Client: My target is the PpiC domain of the chaperone SurA from Bordetella avium. Where does the 89-residue minibinder sit on it?

Target: PVMLALGQILVRVPEGASPDTVASLRKKAEDILARLKRGDDFASVAAASSDGPEALEGGVMGVRPIDGWPDLFVKAVSNVPAGQVSGIIQSGNGFHILKVLQ

Starting binder: GSDTVIEPLSAEAAIALFEKNAKPAEVARLKAVVERLGPERMKAYYGPSSAHAKSPKPYLLEIWVEDPDEDTFYEFSVEFSKEDLEAVQ

This is the structural model for those sequences.
Amino acid sequence: PVMLALGQILVRVPEGASPDTVASLRKKAEDILARLKRGDDFASVAAASSDGPEALEGGVMGVRPIDGWPDLFVKAVSNVPAGQVSGIIQSGNGFHILKVLQ
Amino acid sequence: GSDTVIEPLSAEAAIALFEKNAKPAEVARLKAVVERLGPERMKAYYGPSSAHAKSPKPYLLEIWVEDPDEDTFYEFSVEFSKEDLEAVQ
Repeated sequence: PVMLALGQILVRVPEGASPDTVASLRKKAEDILARLKRGDDFASVAAASSDGPEALEGGVMGVRPIDGWPDLFVKAVSNVPAGQVSGIIQSGNGFHILKVLQ
Repeated sequence: GSDTVIEPLSAEAAIALFEKNAKPAEVARLKAVVERLGPERMKAYYGPSSAHAKSPKPYLLEIWVEDPDEDTFYEFSVEFSKEDLEAVQ
């Protein structure tokens, strides 16, 4: 099967967050993405800023078959080369930035 | 690099592990989402956590429930013990 290795940075949005809170957290995700695009180290930014369960592992989620990832993740990285990051993905949990790992 | 082996789990095993290890509010949220969307939309994987390798709960469970009608998904995660892993296998 086709395997895909991803890392993530999650900016968590709490249930019932006000629109102003959601907008503030979107801006936080946008600021993180800008830093990554300027060349900040993904693993370091994940350890410092990610709300995901893998933050202390530099955001590394591991390797799974394509069908083992959320469909939105697969779509978001379909044109992203290894070593590069996705745009911002919104899920029911908040805002995600993904890195395609080698 | 560190290539962690990630293993699939059935919806039933994943729910059982999550029920035993997660906070009650998160269990309720998972159950509500699964009731609405169906367990067939669940993707669940687990693997060892290097950050927590020495803890009593060295495995990380990740659950995603797809919501294709809203073009989104819902994520749930929890650490769990080797004993609990053996109980669902």

Consultant: The site takes in the target's loop from Pro53 to Glu57, the stretch from Met61 to Phe73, and the region around Gly92. Every interface and change in binding I describe is computed, not measured. Each round is compared with the template, meaning the best design so far.

Client: What does D71G do in the binder's third strand?

Consultant: It ranks slightly lower, so the template stays. Binder Asp71 only grazes target Leu72, as does glycine. Glycine's flexibility may make the strand less stable, though that is an inference.

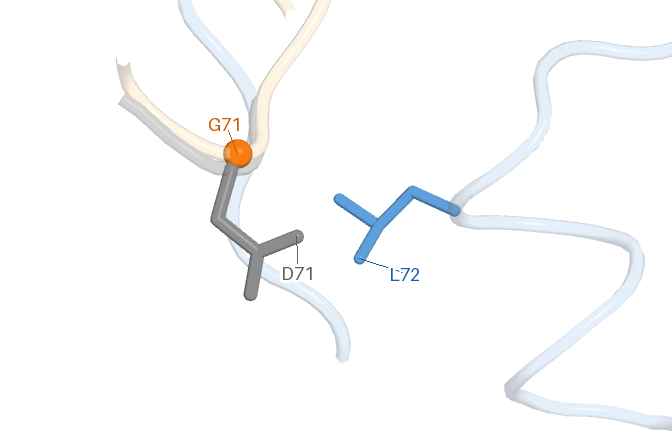
D71G near target Leu72, with the old side chain gray, the new one orange and target residues blue. In every panel, a dashed line is a polar contact in that particular model; the text goes by what most predictions agree on, which may be fewer bonds.

Client: And T4I, in the loop at the binder's N-terminus?

Consultant: It ranks about the same and is not kept. Threonine brushes target Val63, while isoleucine brushes target Val60. The more hydrophobic side chain apparently finds little to rest against.

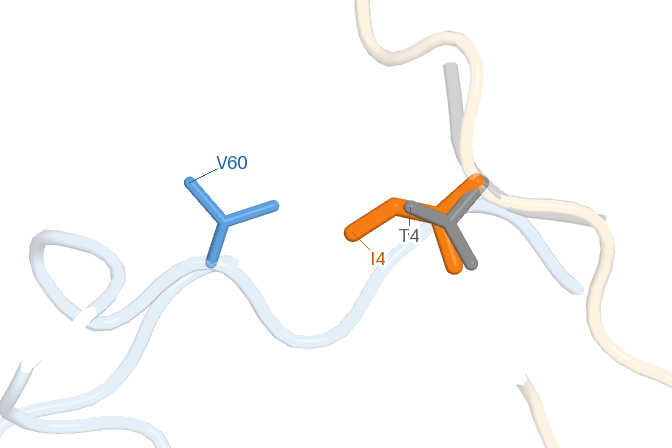
T4I beside target Val60.

Client: How about S50R, in the loop after the first strand?

Consultant: It comes out ahead in the prediction and becomes the template. Serine hydrogen-bonds to target Glu57 through both backbone and side chain, and arginine keeps only the backbone bond. Binder Ala51 gains packing with target Leu56, and binder Lys43 with target Gly68. A positive charge plausibly suits this acidic target loop, although no salt bridge appears here.

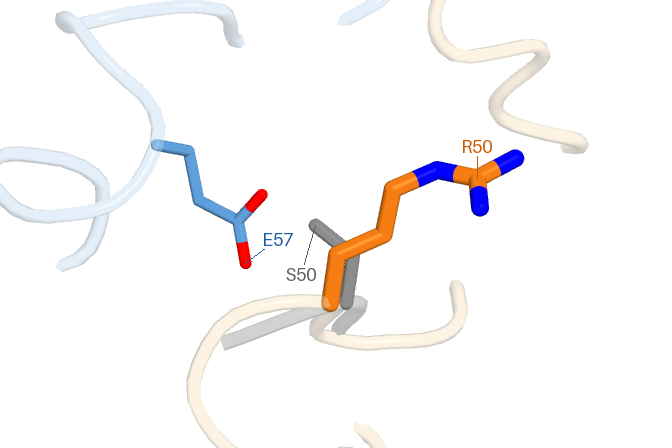
S50R with target Glu57.

Client: What happens with E75H, in the third strand?

Consultant: It ranks far lower and is dropped. Both residues make a backbone hydrogen bond to target Asn93. Elsewhere, binder Lys43 loses contact with target Asp67 and Gly68, while binder Tyr45 and Arg50 gain polar contacts. These mixed shifts do not explain so large a fall.

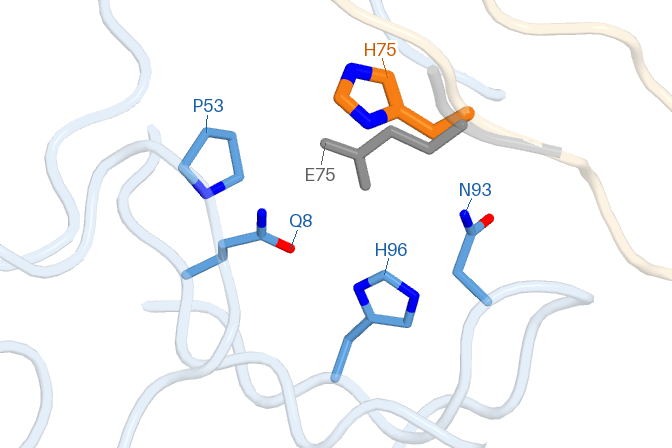
E75H among target Gln8, Pro53, Asn93 and His96.

Client: And E79F, farther along that strand?

Consultant: This one ranks higher and is carried forward. Glutamate has no consistent partner on the target, and phenylalanine only just reaches target Pro53. Removing a negative charge near the acidic loop may help, but direct contact accounts for little.

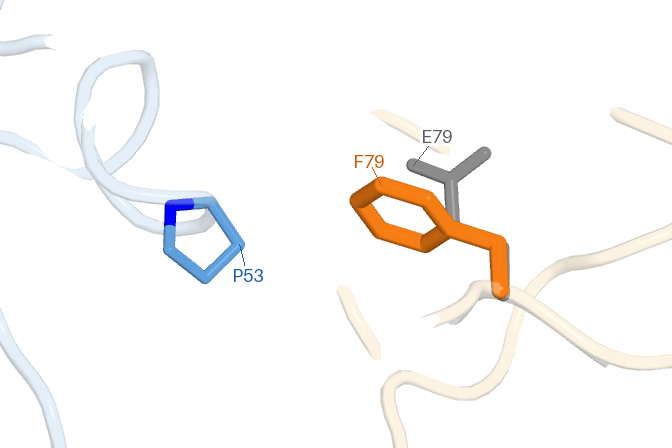
E79F near target Pro53.

Client: Back in the loop after the first strand, how does S49Y fare?

Consultant: It comes out behind, so serine stays. Tyrosine lies against target Pro53, Glu54 and Glu57 and hydrogen-bonds to the backbone of target Pro53 and Leu56. However, target Glu57 loses its hydrogen bonds from the serine and from the backbone of binder Ala51. Those bonds seem to be worth more than the added surface.

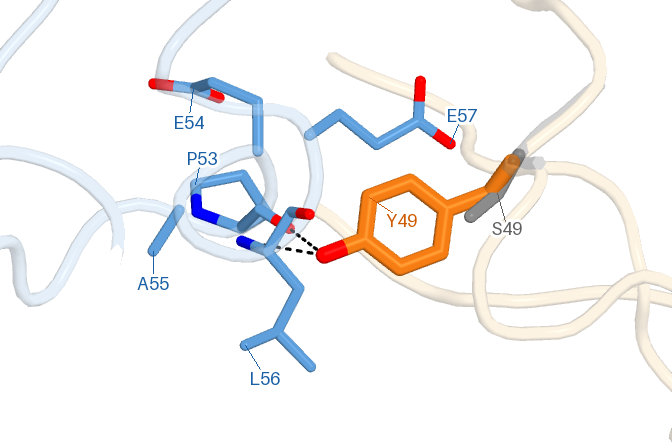
S49Y along the target loop from Pro53 to Glu57.

Client: What about E75Q?

Consultant: The prediction is essentially level, and the template keeps glutamate. Glutamine preserves the backbone bond to target Asn93. Binder Lys43 loses contacts here too, so such losses are a poor explanation for the histidine result. The position seems able to do without its charge, and may prefer a flexible polar chain to a ring.

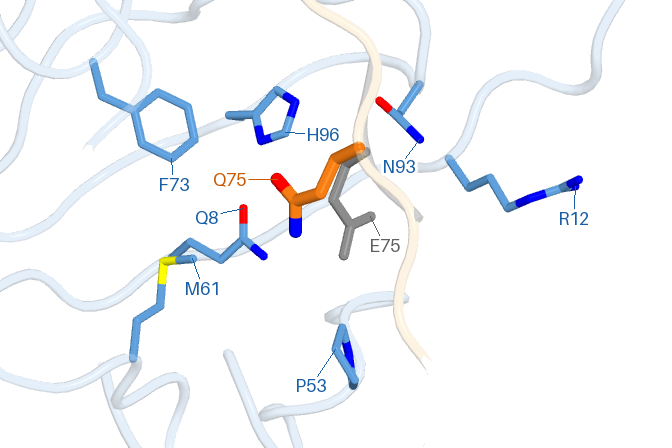
E75Q with surrounding target residues, including Gln8, Arg12, Asn93 and His96.

Client: Where does the loop mutation A51M land?

Consultant: Lower than the template, which stands. Methionine keeps alanine's packing with target Leu56 and its backbone bond to target Glu57, and also leans on that glutamate. Meanwhile, the salt bridge from binder Arg29 to target Glu15 disappears. The local contacts offer no clear reason for the drop.

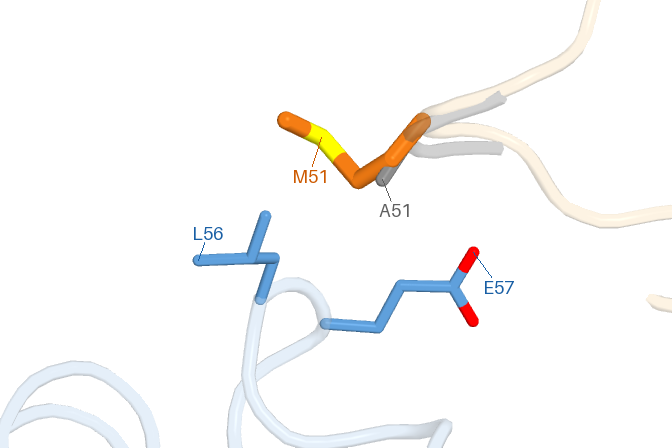
A51M beside target Leu56 and Glu57.

Client: And S2W, near the N-terminus?

Consultant: It ties, roughly, and is set aside. Serine skims target Gly62 and Val63, whereas tryptophan rests against target Ala5, Val63, Leu101 and Gln102. Contacts made by a presumably mobile tail may bring little net benefit. Binder Arg29 loses its salt bridge again, which suggests that this loss alone does not explain the previous round.

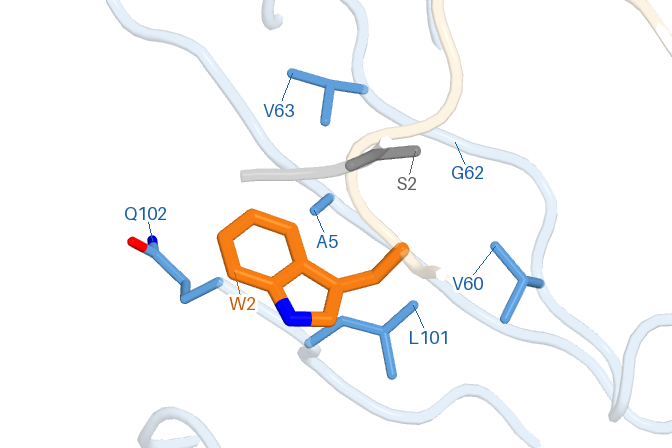
S2W with target residues including Ala5, Val63, Leu101 and Gln102.

Client: What does E66R do in the second strand?

Consultant: It comes out behind in the prediction and is not adopted. Glutamate sits against target Pro70 and Asp71 and accepts a hydrogen bond from that aspartate's backbone, despite their like charges. Arginine trades all this for a salt bridge with the same aspartate. Pairing opposite charges apparently does not repay the lost fit.

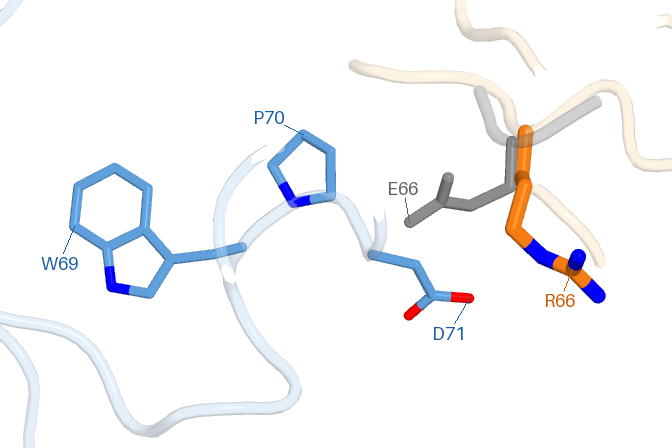
E66R near target Trp69, Pro70 and Asp71.

Client: And E66D at the same position?

Consultant: Its rank is about unchanged, so glutamate remains. Aspartate is shorter, yet it keeps both the packing with target Pro70 and Asp71 and the hydrogen bond to the latter's backbone. Either carboxylate seems able to do the job.

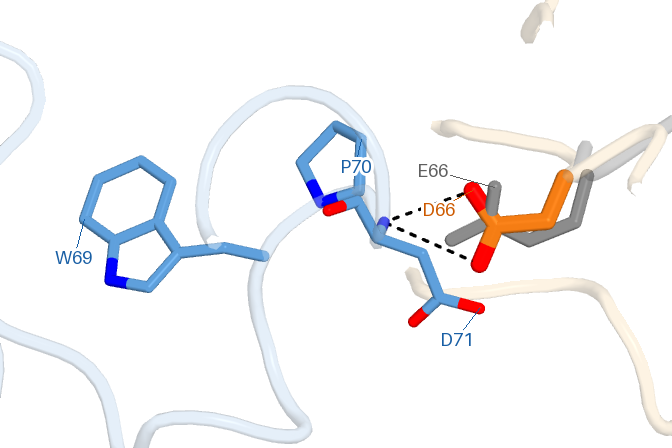
E66D beside target Trp69, Pro70 and Asp71.

Client: What about E66F?

Consultant: It falls far behind and is discarded. The ring retains contact with target Pro70 but cannot accept the hydrogen bond from target Asp71. As with arginine, binder Lys43 also loses contacts along target Asp67 to Trp69. Taken together, these variants suggest that the position needs an acceptor for the target backbone.

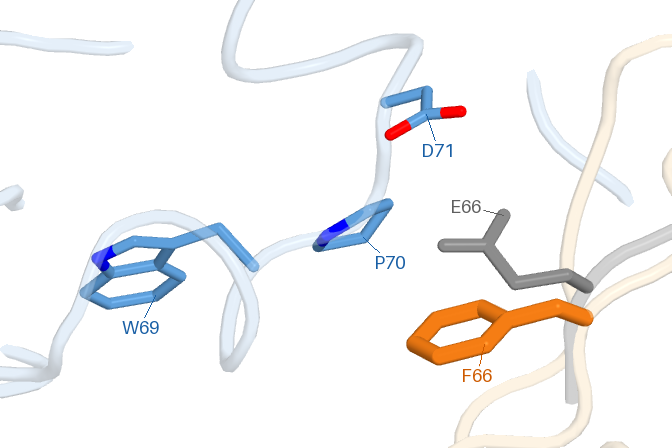
E66F with target Trp69, Pro70 and Asp71.

Client: How does I6Q do, in the N-terminal loop?

Consultant: It ranks higher and joins the template. Isoleucine simply rests on target Arg64. Glutamine packs against target Gly62 and Arg64, hydrogen-bonds to that arginine and to the backbone of target Met61, and pairs its own backbone with target Val63. Binder Thr4 also bonds backbone to backbone with that valine, and binder Val5 packs against it. The polar side chain appears to help the tail settle along the target strand.

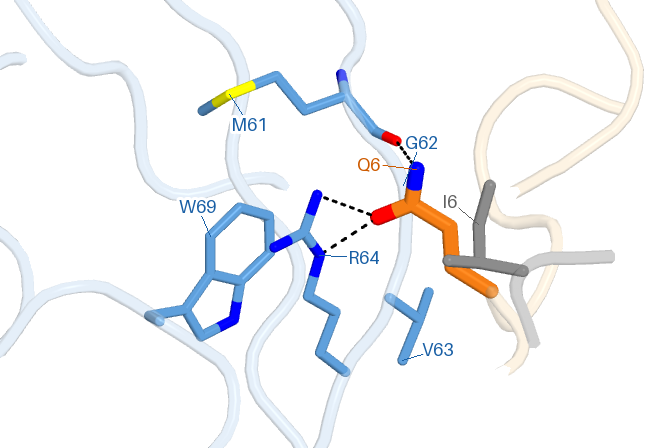
I6Q alongside target Met61, Gly62, Val63, Arg64 and Trp69.

Client: And W64F, in the second strand?

Consultant: It comes out ahead, so the template takes it. Phenylalanine keeps tryptophan's contacts with target Met61, Arg64, Trp69 and Pro70 and adds target Phe73. The smaller ring may seat better in this largely hydrophobic patch. Binder Glu75 also gains a hydrogen bond to target Gln8, while binder Glu62 exchanges its salt bridge with target Arg64 for a backbone hydrogen bond.

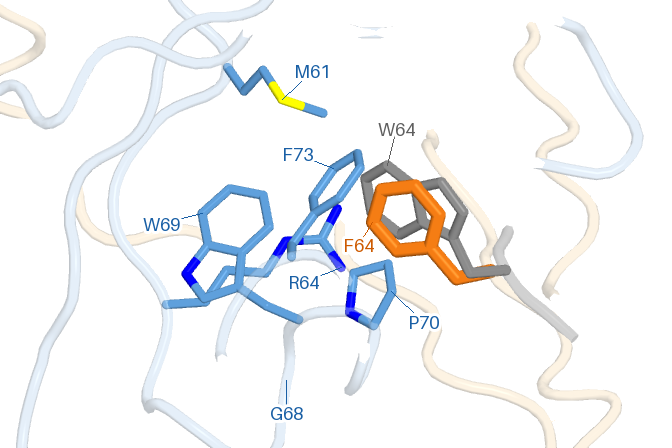
W64F among target Met61, Arg64, Gly68, Trp69, Pro70 and Phe73.

Client: What does D71F change in the third strand?

Consultant: The ranking hardly moves, and aspartate stays. Like aspartate, phenylalanine makes only glancing contact with target Leu72. A salt bridge appears between binder Arg50 and target Glu57, without an evident net gain.

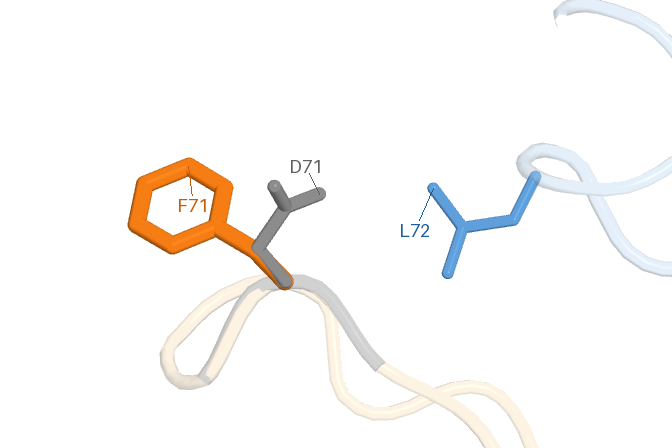
D71F near target Leu72.

Client: And its neighbor, T72H?

Consultant: That ranks lower, leaving the template as it is. Histidine keeps threonine's hydrogen bond to the backbone of target Gly92 and adds packing with target Ser91 and Gly92. The contacts do not explain the decline, though a beta-branched residue such as threonine generally suits a strand better.

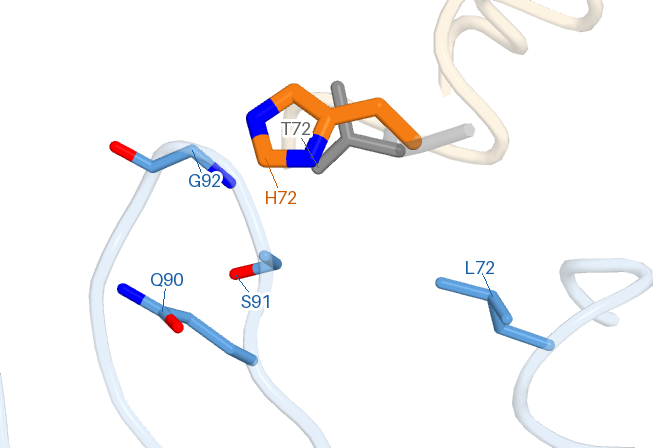
T72H with target Leu72, Gln90, Ser91 and Gly92.

Client: How does Y45S fare in the first strand?

Consultant: It comes out about even and is not retained. Tyrosine lies against target Arg64, Pro65 and Gly68, while serine offers a hydrogen bond to the arginine instead. Binder Gln6 and Glu62 lose some hydrogen bonds as well. Neither the ring nor those particular bonds seem indispensable.

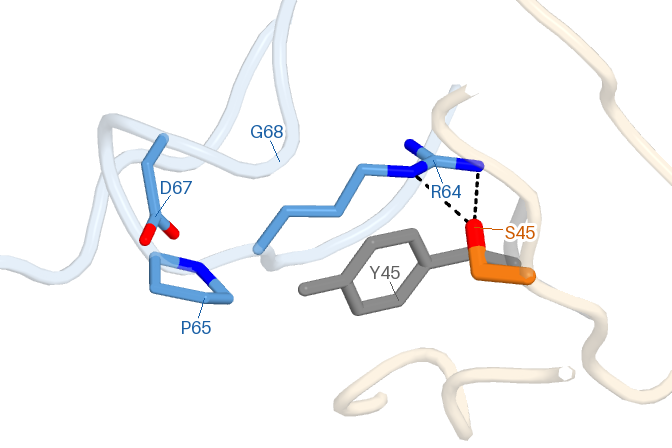
Y45S near target Arg64, Pro65, Asp67 and Gly68.

Client: And A51H, in the loop that follows?

Consultant: It ranks alongside the template, which keeps alanine. Histidine retains the contact with target Leu56 and the backbone bond to target Glu57, and adds packing against that glutamate. Methionine makes the same contacts and ranks lower in its round, so size alone does not seem to decide this position.

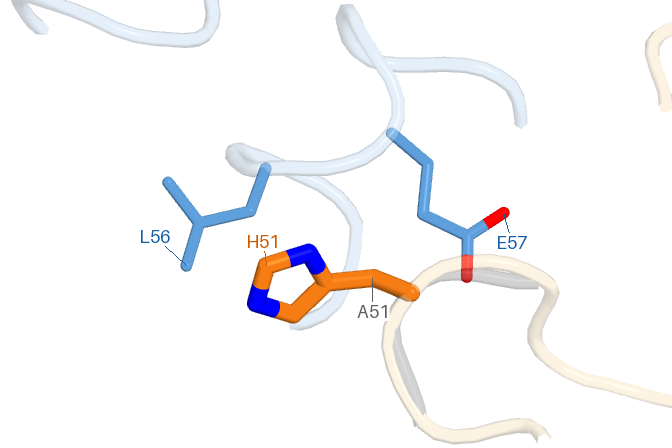
A51H beside target Leu56 and Glu57.

Client: Which design is best overall?

Consultant: The one carrying I6Q/S50R/W64F/E79F. It ranks far higher than the start, and its interface is predicted with confidence.

Final binder: GSDTVQEPLSAEAAIALFEKNAKPAEVARLKAVVERLGPERMKAYYGPSRAHAKSPKPYLLEIFVEDPDEDTFYEFSVFFSKEDLEAVQ

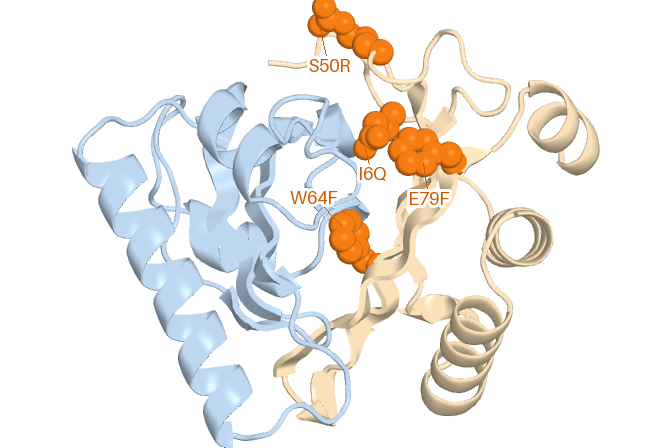
The whole final complex, with the target pale blue, the binder pale orange and the side chains that differ from the start as orange spheres.

Client: So what does this target want from a binder?

Consultant: The predictions favor an aromatic center surrounded by hydrogen bonds. Binder Phe64 fits the patch around target Met61, Trp69 and Pro70, where it is preferred to tryptophan. Binder Phe73, which is never varied, lies against target Pro70, Leu72 and Phe73 and pairs with the backbone of target Gly92.

Around that center, they favor glutamine at binder position 6, with the tail paired to target Val63, and glutamate or aspartate at 66 to meet the backbone of target Asp71. Facing target Glu57, the preferred binder loop has Ser49 and Arg50, with alanine or histidine at 51. In the binder's third strand, they favor threonine at 72, glutamate or glutamine at 75, and phenylalanine at 79.

The binder substitutions most worth avoiding are phenylalanine at 66 and histidine at 75. Arginine at 66, tyrosine at 49, methionine at 51 and histidine at 72 also rank lower, and glycine at 71 slightly so. Extra contact alone is no guide to predicted binding here, especially when it costs a hydrogen bond to target Glu57 or to the backbone of target Asp71.